Shaping a minibinder against tryptophan--tRNA ligase

The starting design is a helical minibinder of 85 residues that lays its first two helices against a loop and the neighboring helices of its target, tryptophan--tRNA ligase. All structures and binding effects described here come from computation, not measurement.

Target sequence: MQDNQSQDTPSSPRPVVLTGDRPTGALHLGHYVGSLKTRLALQETHQQYVLIADTQAMTDNAHDPDKVRRNVLEVALDYLAVGIDPAKTTIAVQSALPALAELTLLYMNFVTVARLERNPTIKEEIQARGFGRDIPAGFLCYPVAQAADITAFKANVVPVGEDQAPLIEQTNEIVRRINRQTDVPVLPEAQALIPVMGRLPGVDGKAKMSKSQGNSIPLSSSADAIRDAVKRMYTDPNHLRASDPGTVEGNVVFTYLDAFDDDPATVERLKAEYRAGGLGDMVVKRRLEEQLQALIAPMRERREQLAREPGHVFDLLRAGTERAKAVTQNTLDEVRAALGTFSFDAVKR

Starting binder: PSEAEIRRIITMEAENLIRKGRYMLEVGQPWNSKDVENIIKVIREIIQELEDYELSKELVRQLRELLVMYQEKLVEVRREEAAAQ

Predicted complex (target, then binder):
């Protein structure tokens, strides 16, 4: 009698994806377009981990630890409000995963200061922040900490912007260094997944939406805040009267309509009318507001309901963090074995 | 178009120009003197239309304030353009 000890070997494990955010403020439409939409899709096909990177936030927020601490819950609320499902996605708090800090410390011995300084992402961020010669050590080493995060979850895929791809290259250099210590690879190499949708501009027409520049639309925005933000959106500075011909290229309203409007044919007709003249800014702005209100209102309502019971959100974070702790600790144990560090459990016999 | 519709359009365009004009100064942009000159021209046109139809004195006052701000911006931009030659 043939038992069904099946010819079906278990399918390959789902690929592991790791994403995260520093808890330094509310998440906004830029995060939604650039990352959160992708995370919603990936939770259906991948083993997804989302890391609230509160330790990493301290690399340039050490003077305001209260902001970082408060925003752990705020970012978790935003994740849940947009539809991240804690049954499908493990949401964890970075500071509660001690294996990440130990891996960081171990990996720092495999990366030179010169290599860190050659990273173009690090060079640009140092210049943008104006540290001069007073670069915090944690800031210089954050690529090593990110490598610890990525490898601790054994991530196969890491969604990042193009400007962060060099950090994935750095991670894989560390992976190869560790794997050379054994006959069998301990850690997988990670692949950068660069999203097709580019960055969303700020309402002021700056290249990037940023809370610190005051040009963002949070996912938790009130109806009045959304209306006000859309009314102030940058358009064509030479489209001053409705009858003026207008430029669509670089126009924030049309960039947002392309990203959020569910009727592309109508958007293209509005662009043609705007270019010809006879279409006022307020007409296209009202259409955009309707789309953003419809998108954000249900997110805001879910967020408000969850915020009334913060203990439940805290318990979801605790449960996800406990699962992540087990995964990352197991990886740390494997890396330590590969390096040959001391272990009380390594006694043969 | 009726006179009531014309008055409404002028008022709406004045309100929109004040809002847009102040916002463009607040956030900044790559300015050139031709664009600033055009903004000044339109501000003056709408002031004249408001006065011709005896519309809101408050809107006229706000547009005159905006006009001064853009006249100062024009001086600044022309200096920057001259220095870049």
């Amino acid at each position: 009698m043939q038992d069904n000890q099946s010819q079906d070997t278990p399918s390959s494990p789902r690929p592991v994806v790791l994403t995260g955010d520093r808890p330094t403020g509310a998440l906004h439409l830029g995060h939604y377009v650039g990352s959160l939409k992708t995370r919603l899709a990936l939770q259906e096909t991948h083993q997804q981990y989302v890391l609230i990177a509160d330790t990493q936030a301290m690399t340039d927020n050490a003077h305001d630890p209260d902001k970082v601490r408060r925003n752990v819950l705020e970012v978790a609320l935003d994740y849940l409000a947009v539809g991240i499902d804690p049954a499908k996605t493990t949401i964890a708090v970075q500071s509660a995963l001690p294996a990440l800090a130990e891996l960081t410390l171990l990996y720092m011995n495999f990366v030179t200061v010169a290599r860190l300084e050659r990273n173009p992402t690090i060079k640009e961020e140092i210049q943008a922040r104006g540290f001069g010669r007073d670069i915090p050590a944690g800031f210089l080493c954050y690529p090593v900490a990110q490598a610890a995060d990525i490898t601790a979850f054994k991530a196969n895929v890491v969604p990042v912007g193009e400007d962060q791809a060099p950090l994935i290259e750095q991670t894989n250099e560390i992976v190869r260094r560790i794997n050379r210590q054994t006959d069998v690879p301990v850690l997988p190499e990670a692949q950068a997944l660069i999203p097709v949708m580019g960055r969303l501009p700020g309402v002021d027409g700056k290249a990037k939406m940023s809370k610190s520049q005051g040009n963002s639309i949070p996912l938790s925005s009130s109806a009045d805040a959304i209306r006000d933000a859309v009314k102030r959106m940058y358009t064509d500075p030479n489209h001053l009267r409705a009858s003026d011909p207008g430029t669509v290229e670089g126009n924030v309203v049309f960039t947002y309509l392309d990203a959020f409007d569910d009727d592309p044919a109508t958007v293209e007709r509005l662009k043609a009318e705007y270019r010809a003249g006879g279409l006022g800014d307020m007409v296209v702005k009202r259409r955009l507001e309707e789309q953003l209100q419809a998108l954000i209102a249900p997110m805001r309502e879910r967020r408000e309901q969850l915020a009334r019971e913060p203990g439940h959100v805290f318990d979801l974070l605790r449960a996800g963090t406990e699962r992540a702790k087990a995964v990352t600790q197991n990886t740390l144990d494997e890396v330590r074995a590969a390096l040959g560090t001391f272990s009380f459990d390594a006694v043969k016999r | 178009p009726s006179e009531a519709e014309i008055r409404r359009i002028i008022t709406m365009e004045a309100e929109n120009l004040i809002r847009k004009g102040r916002y463009m100064l607040e956030v900044g942009q790559p300015w050139n003197s031709k664009d600033v000159e055009n903004i000044i021209k339109v501000i003056r046109e709408i002031i004249q239309e408001l006065e011709d139809y005896e519309l809101s004195k408050e809107l006229v006052r706000q547009l005159r304030e905006l006009l001064v701000m853009y006249q100062e911006k024009l001086v600044e931009v022309r200096r920057e353009e001259a220095a870049a030659q």

On binder helix 1, E13 forms a salt bridge with target R241, while K20 forms one with target D281 and hydrogen bonds to the loop at T235, D236 and H239. Binder R19 rests against target K231, and Y23 against target D204 and R232. From helix 2, I39 and V42 cover target L240, and E45 and E49 pair with target R241. Each step alters the incumbent, the best design so far. Throughout, residues numbered above 200 belong to the target and the others to the binder.

1. What does E13->N/R19->E do to the starting design? Predicted affinity increases, and this variant becomes the incumbent. N13 gives up the salt bridge to target R241 but still lies against it, keeps the hydrogen bond to the A242 backbone, and adds bonds to the backbone and side chain of S243. Position 19 leaves target K231 for M282, which may relieve repulsion between positive charges. The binder also shifts: M12 and N16 meet target A242 and L17 meets L240, while Y23, M24 and V27 part from R232, P237 and D204, respectively. The gain cannot be assigned to either substitution alone.

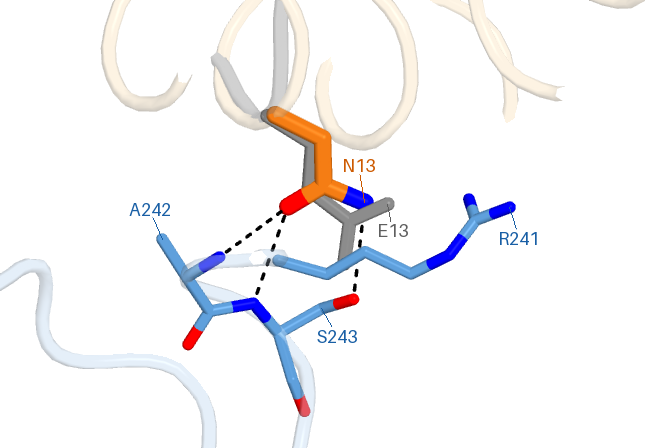
E13->N beside target R241, A242 and S243, with the old binder overlaid on the new pose, the old side chain in gray, the new one in orange and target residues in blue. Each close-up shows one of several predicted models, with close polar atoms joined by dashes; only those that persist from model to model count as bonds in the text.

2. How does K20->T/E45->D fare? The pair is computed to be unfavorable and is dropped. D45 preserves the salt bridge to target R241, but T20 only grazes M282. Gone are the lysine's hydrogen bonds to T235 and the backbones of D236 and H239, its salt bridge to D281, and the contact between binder L17 and target L240. Position 20 is the likelier cause, since threonine has neither the reach nor the charge of lysine.

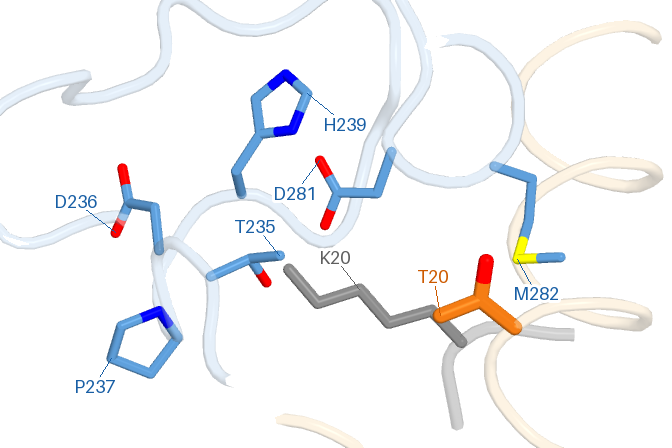
K20->T with target T235, D236, P237, H239, D281 and M282.

3. What happens with N13->V/Y23->Q? Predicted affinity decreases sharply, so the incumbent stays. Valine still touches target R241, but its nonpolar side chain cannot hydrogen bond to A242 or S243. Q23 bonds to the backbone of target K231, though without the packing that tyrosine supplied. The binder shifts, gaining contacts at target P237 and N238 while M12 and N16 leave A242 and E19 leaves M282. The lost bonds at position 13 are a plausible cause, though not an isolated one.

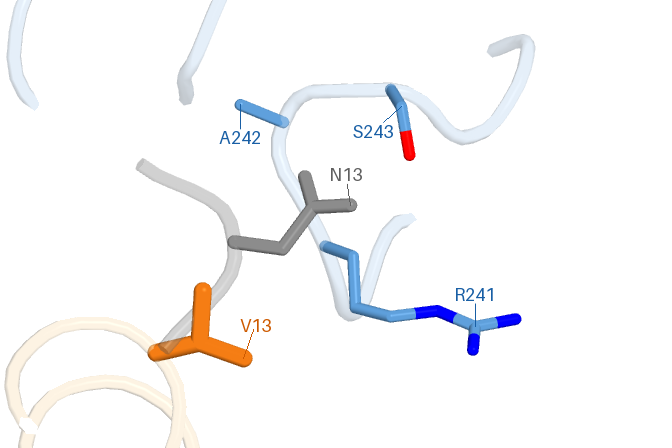
N13->V with target R241, A242 and S243.

4. Where does N16->Y/Y23->N lead? It is computed to be favorable, and both substitutions are carried forward. N16 touches only target A242, whereas Y16 nestles against the loop from H239 to A242 and the segment from G280 to M282, hydrogen bonding to H239 and D281. A large ring with a polar tip seems well suited to bridging these two stretches. N23 stays against target K231, now bonding to its backbone, so the contacts suggest that position 16 contributes more.

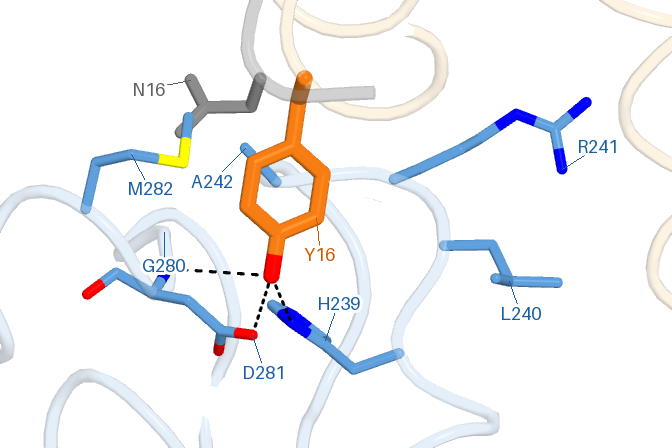
N16->Y with target H239, L240, R241, A242, G280, D281 and M282.

5. What is the effect of Y16->L/K20->R? Predicted affinity decreases steeply, and the variant is set aside. The binder can no longer be placed reliably on the target, so its new contacts are unknown. Leucine lacks the ring and hydroxyl that Y16 presents to target H239 and D281, and arginine, though still positive, may be too bulky for the lysine's site. Either or both could be responsible.

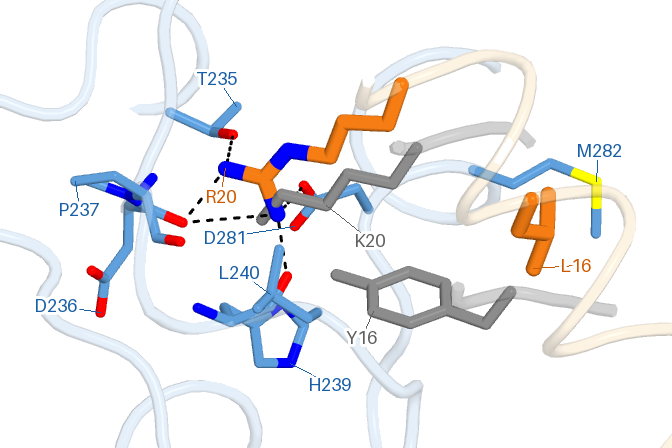
Y16->L/K20->R with target T235, D236, P237, H239, L240, D281 and M282.

6. How does N13->D/M24->I compare? Predicted affinity is about the same, and the incumbent is retained. Aspartate, close to asparagine in shape, keeps the hydrogen bonds to target A242 and S243 and adds a salt bridge to R241. Meanwhile, I24 loses the methionine's contact with target P237, and binder K20 and V42 sit less snugly against D281 and R241. These changes may cancel, or each may matter little.

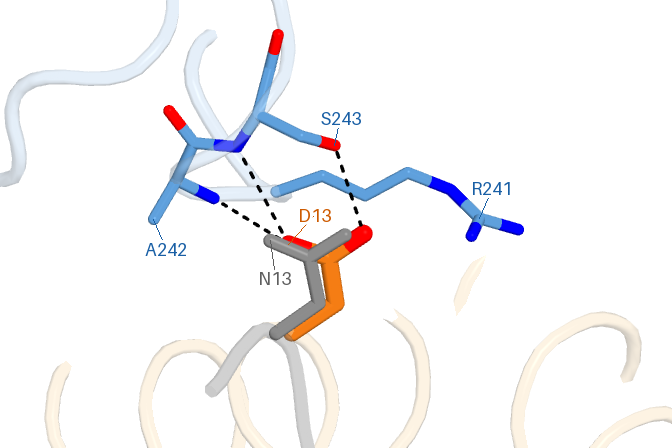
N13->D with target R241, A242 and S243.

7. What comes of I46->V/E49->D on helix 2? Computed binding hardly changes, and neither substitution is kept. Both shorter side chains withdraw from target R241: V46 only brushes it, and D49 loses the salt bridge. These contacts therefore look dispensable, perhaps because binder E45 still pairs with the same arginine.

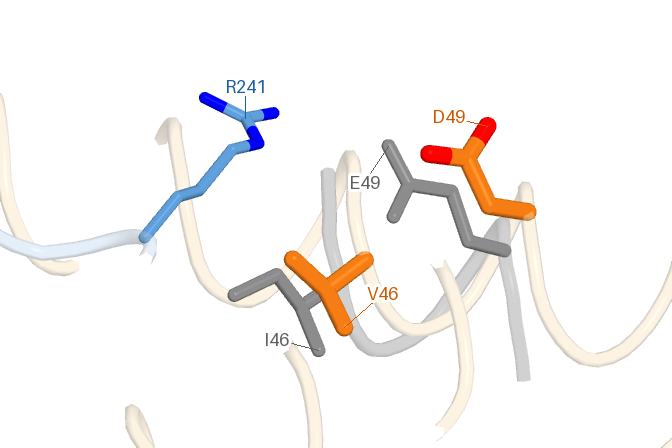
I46->V/E49->D with target R241.

8. What does N13->T/I46->W bring? It is computed to be strongly unfavorable, leaving the incumbent in place. Both new residues touch target R241, but T13 makes none of the asparagine's hydrogen bonds to A242 and S243. Its hydroxyl, on a short branched side chain, presumably cannot reach them. Binder M12 also leaves A242 and E49 loses its salt bridge, although K20 gains contact with target H239. The bulk of tryptophan may share the blame.

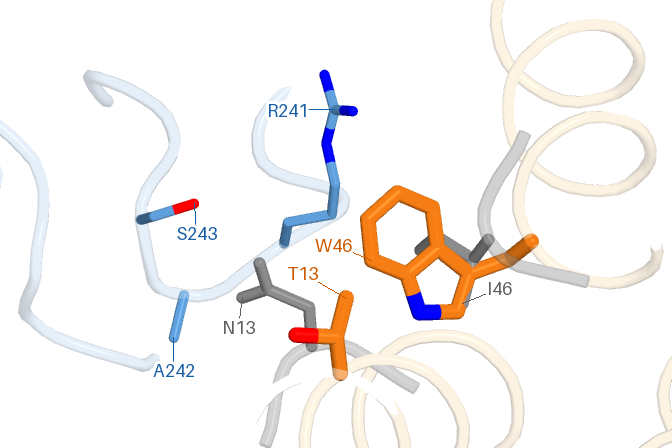
N13->T/I46->W with target R241, A242 and S243.

9. How does the design respond to K20->Q/I46->Y? There is a large decrease in predicted affinity, and the pair is discarded. No dependable bound arrangement emerges, so new contacts cannot explain the result. Neutral glutamine could not replace the lysine's salt bridge to target D281, and tyrosine might crowd R241, but both explanations are inferences.

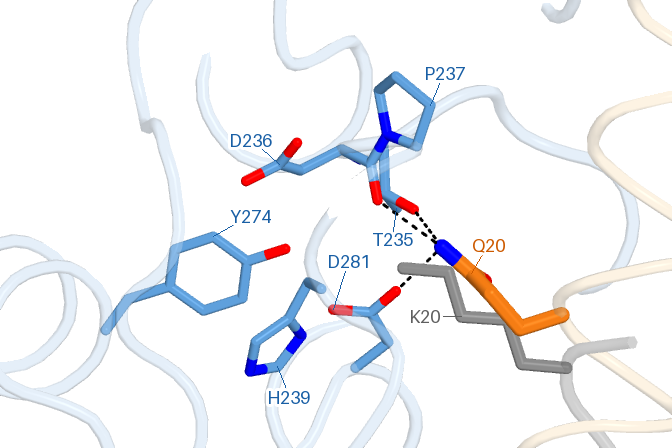
K20->Q with target T235, D236, P237, H239, Y274 and D281.

10. What follows from N13->M/E19->I? This step is computed to be highly unfavorable and is not kept. Again, the binder's position is uncertain. Methionine lacks the amide that bonds to target A242 and S243, which fits the results with valine and threonine. However, isoleucine also removes the charge of E19 beside target M282, and the two effects cannot be separated.

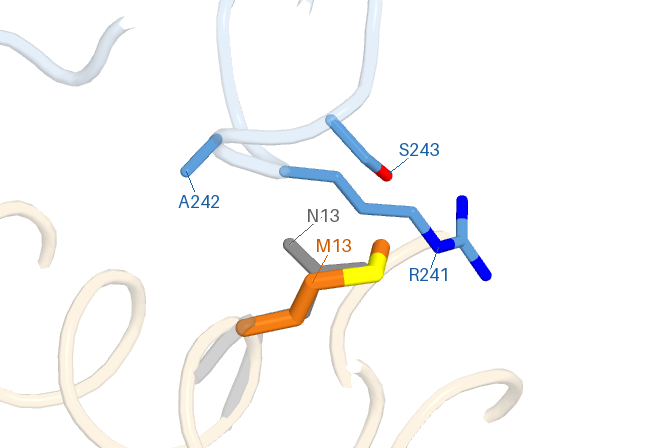
N13->M with target R241, A242 and S243, the variant overlaid on the earlier design's pose.

11. What about N13->D/L59->K? Predicted affinity holds roughly level, so the incumbent remains. D13 again keeps the hydrogen bonds to target A242 and S243 and pairs with R241, while binder V42 loses touch with that arginine. Position 59, on helix 3, has no lasting contact with the target as either leucine or lysine. The added salt bridge appears to offer little net benefit.

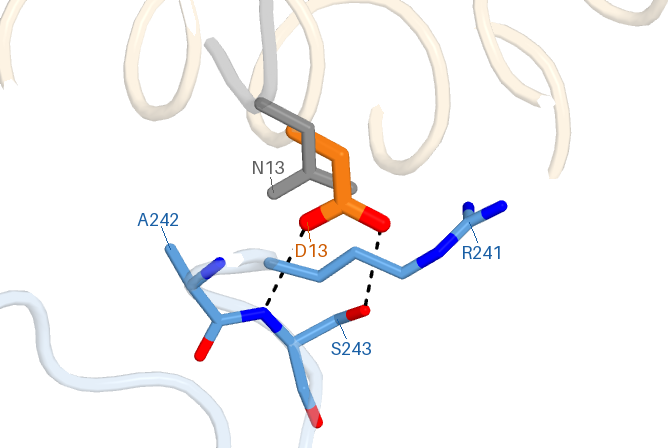
N13->D beside target R241, A242 and S243.

12. How does N13->D/V27->T turn out? It is computed to be essentially neutral and is not carried forward. D13 pairs with target R241 and bonds to A242 and the S243 side chain, though no longer to the S243 backbone. T27 lies against target R232, as the similarly shaped valine does. Binder W31 picks up target Y234, and V42 again slips off R241.

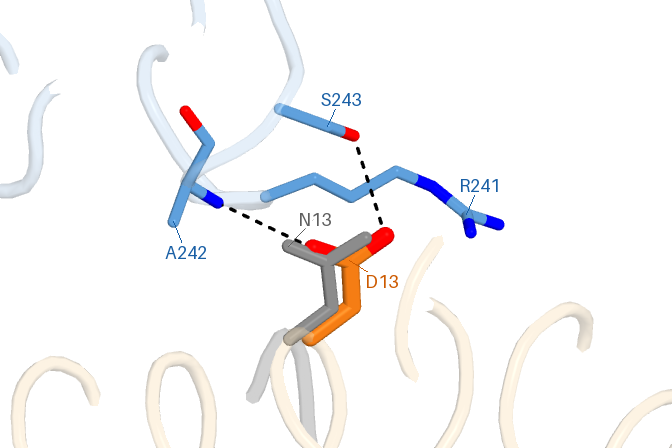
N13->D next to target R241, A242 and S243.

13. What results from L17->I/W31->L? Predicted affinity increases, making this the new incumbent. I17 keeps the hydrophobic contact with target L240. In the binder's loop, L31 settles against target P237, whereas the incumbent's tryptophan had no stable contact, so the smaller side chain may fit the proline better. Nearby, Y16 adds a bond to the H239 backbone, E19 forms a salt bridge with R286 and N23 meets M282, while K20 lies less closely against D281. Either substitution could drive these adjustments.

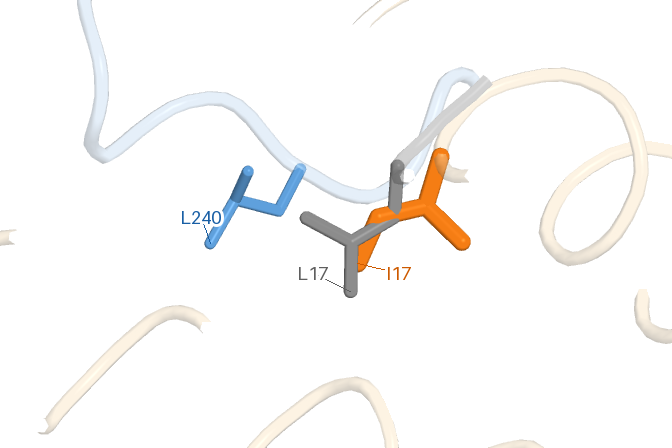
L17->I with target L240.

14. What does Y16->I/V27->Y do? Predicted affinity decreases, and the incumbent stands. I16 only skims target L240, giving up the tyrosine's broad packing and its hydrogen bonds to H239 and D281. Binder M12 and N13 also lose their hold on target S243. Y27 keeps the valine's contact with R232 but not with K231. Most of the losses cluster around position 16, making it the more probable cause.

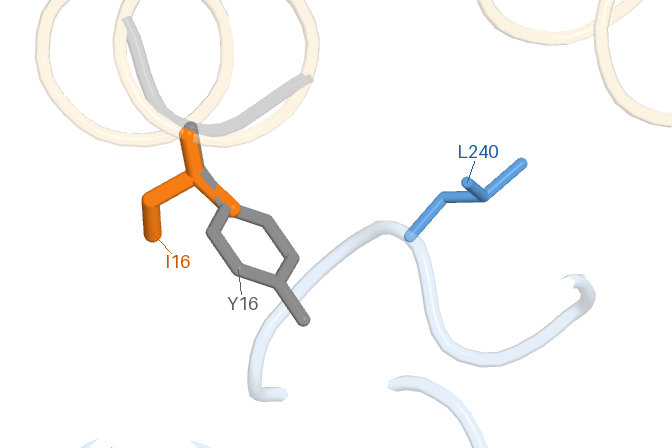
Y16->I with target L240, the old binder overlaid on the new pose.

The best design overall is the one from step 13, which carries E13->N/N16->Y/L17->I/R19->E/Y23->N/W31->L. Its predicted affinity is far higher than that of the start, and its interface is modelled with confidence.

Final binder: PSEAEIRRIITMNAEYIIEKGRNMLEVGQPLNSKDVENIIKVIREIIQELEDYELSKELVRQLRELLVMYQEKLVEVRREEAAAQ

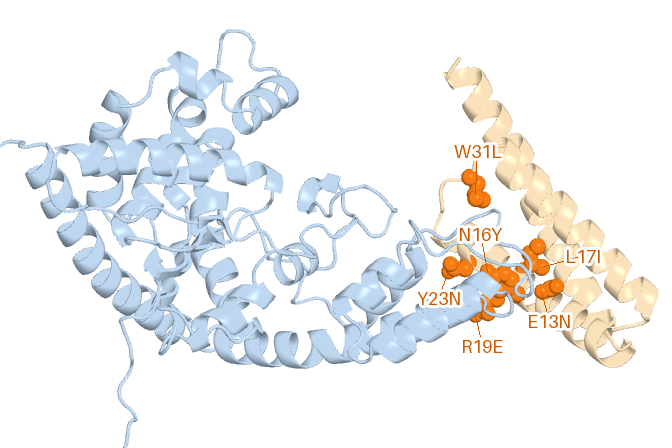
The whole final complex, with the target in pale blue, the binder in pale orange and side chains that differ from the start as orange spheres.

What does this target want from a binder? Because the substitutions come in pairs, the role of each position is inferred, but the predictions favor an interface built on binder positions 13, 16 and 20. Position 13 does best with asparagine or aspartate, hydrogen bonding to target A242 and S243. Position 16 suits a tyrosine that bridges target H239 and D281. Position 20 suits a lysine that bonds to the loop backbone and pairs with D281.

Around these, the favored design places aliphatic side chains on target L240 (I17, I39, V42) and P237 (L31), and acidic ones beside R286 (E19) and R241 (E45). Shortening positions 46 and 49 is tolerated. The predictions argue against valine, threonine or methionine at 13, leucine or isoleucine at 16, and replacing K20, even with arginine. Large aromatics at 46 also deserve caution, although they appear only alongside changes at 13 or 20.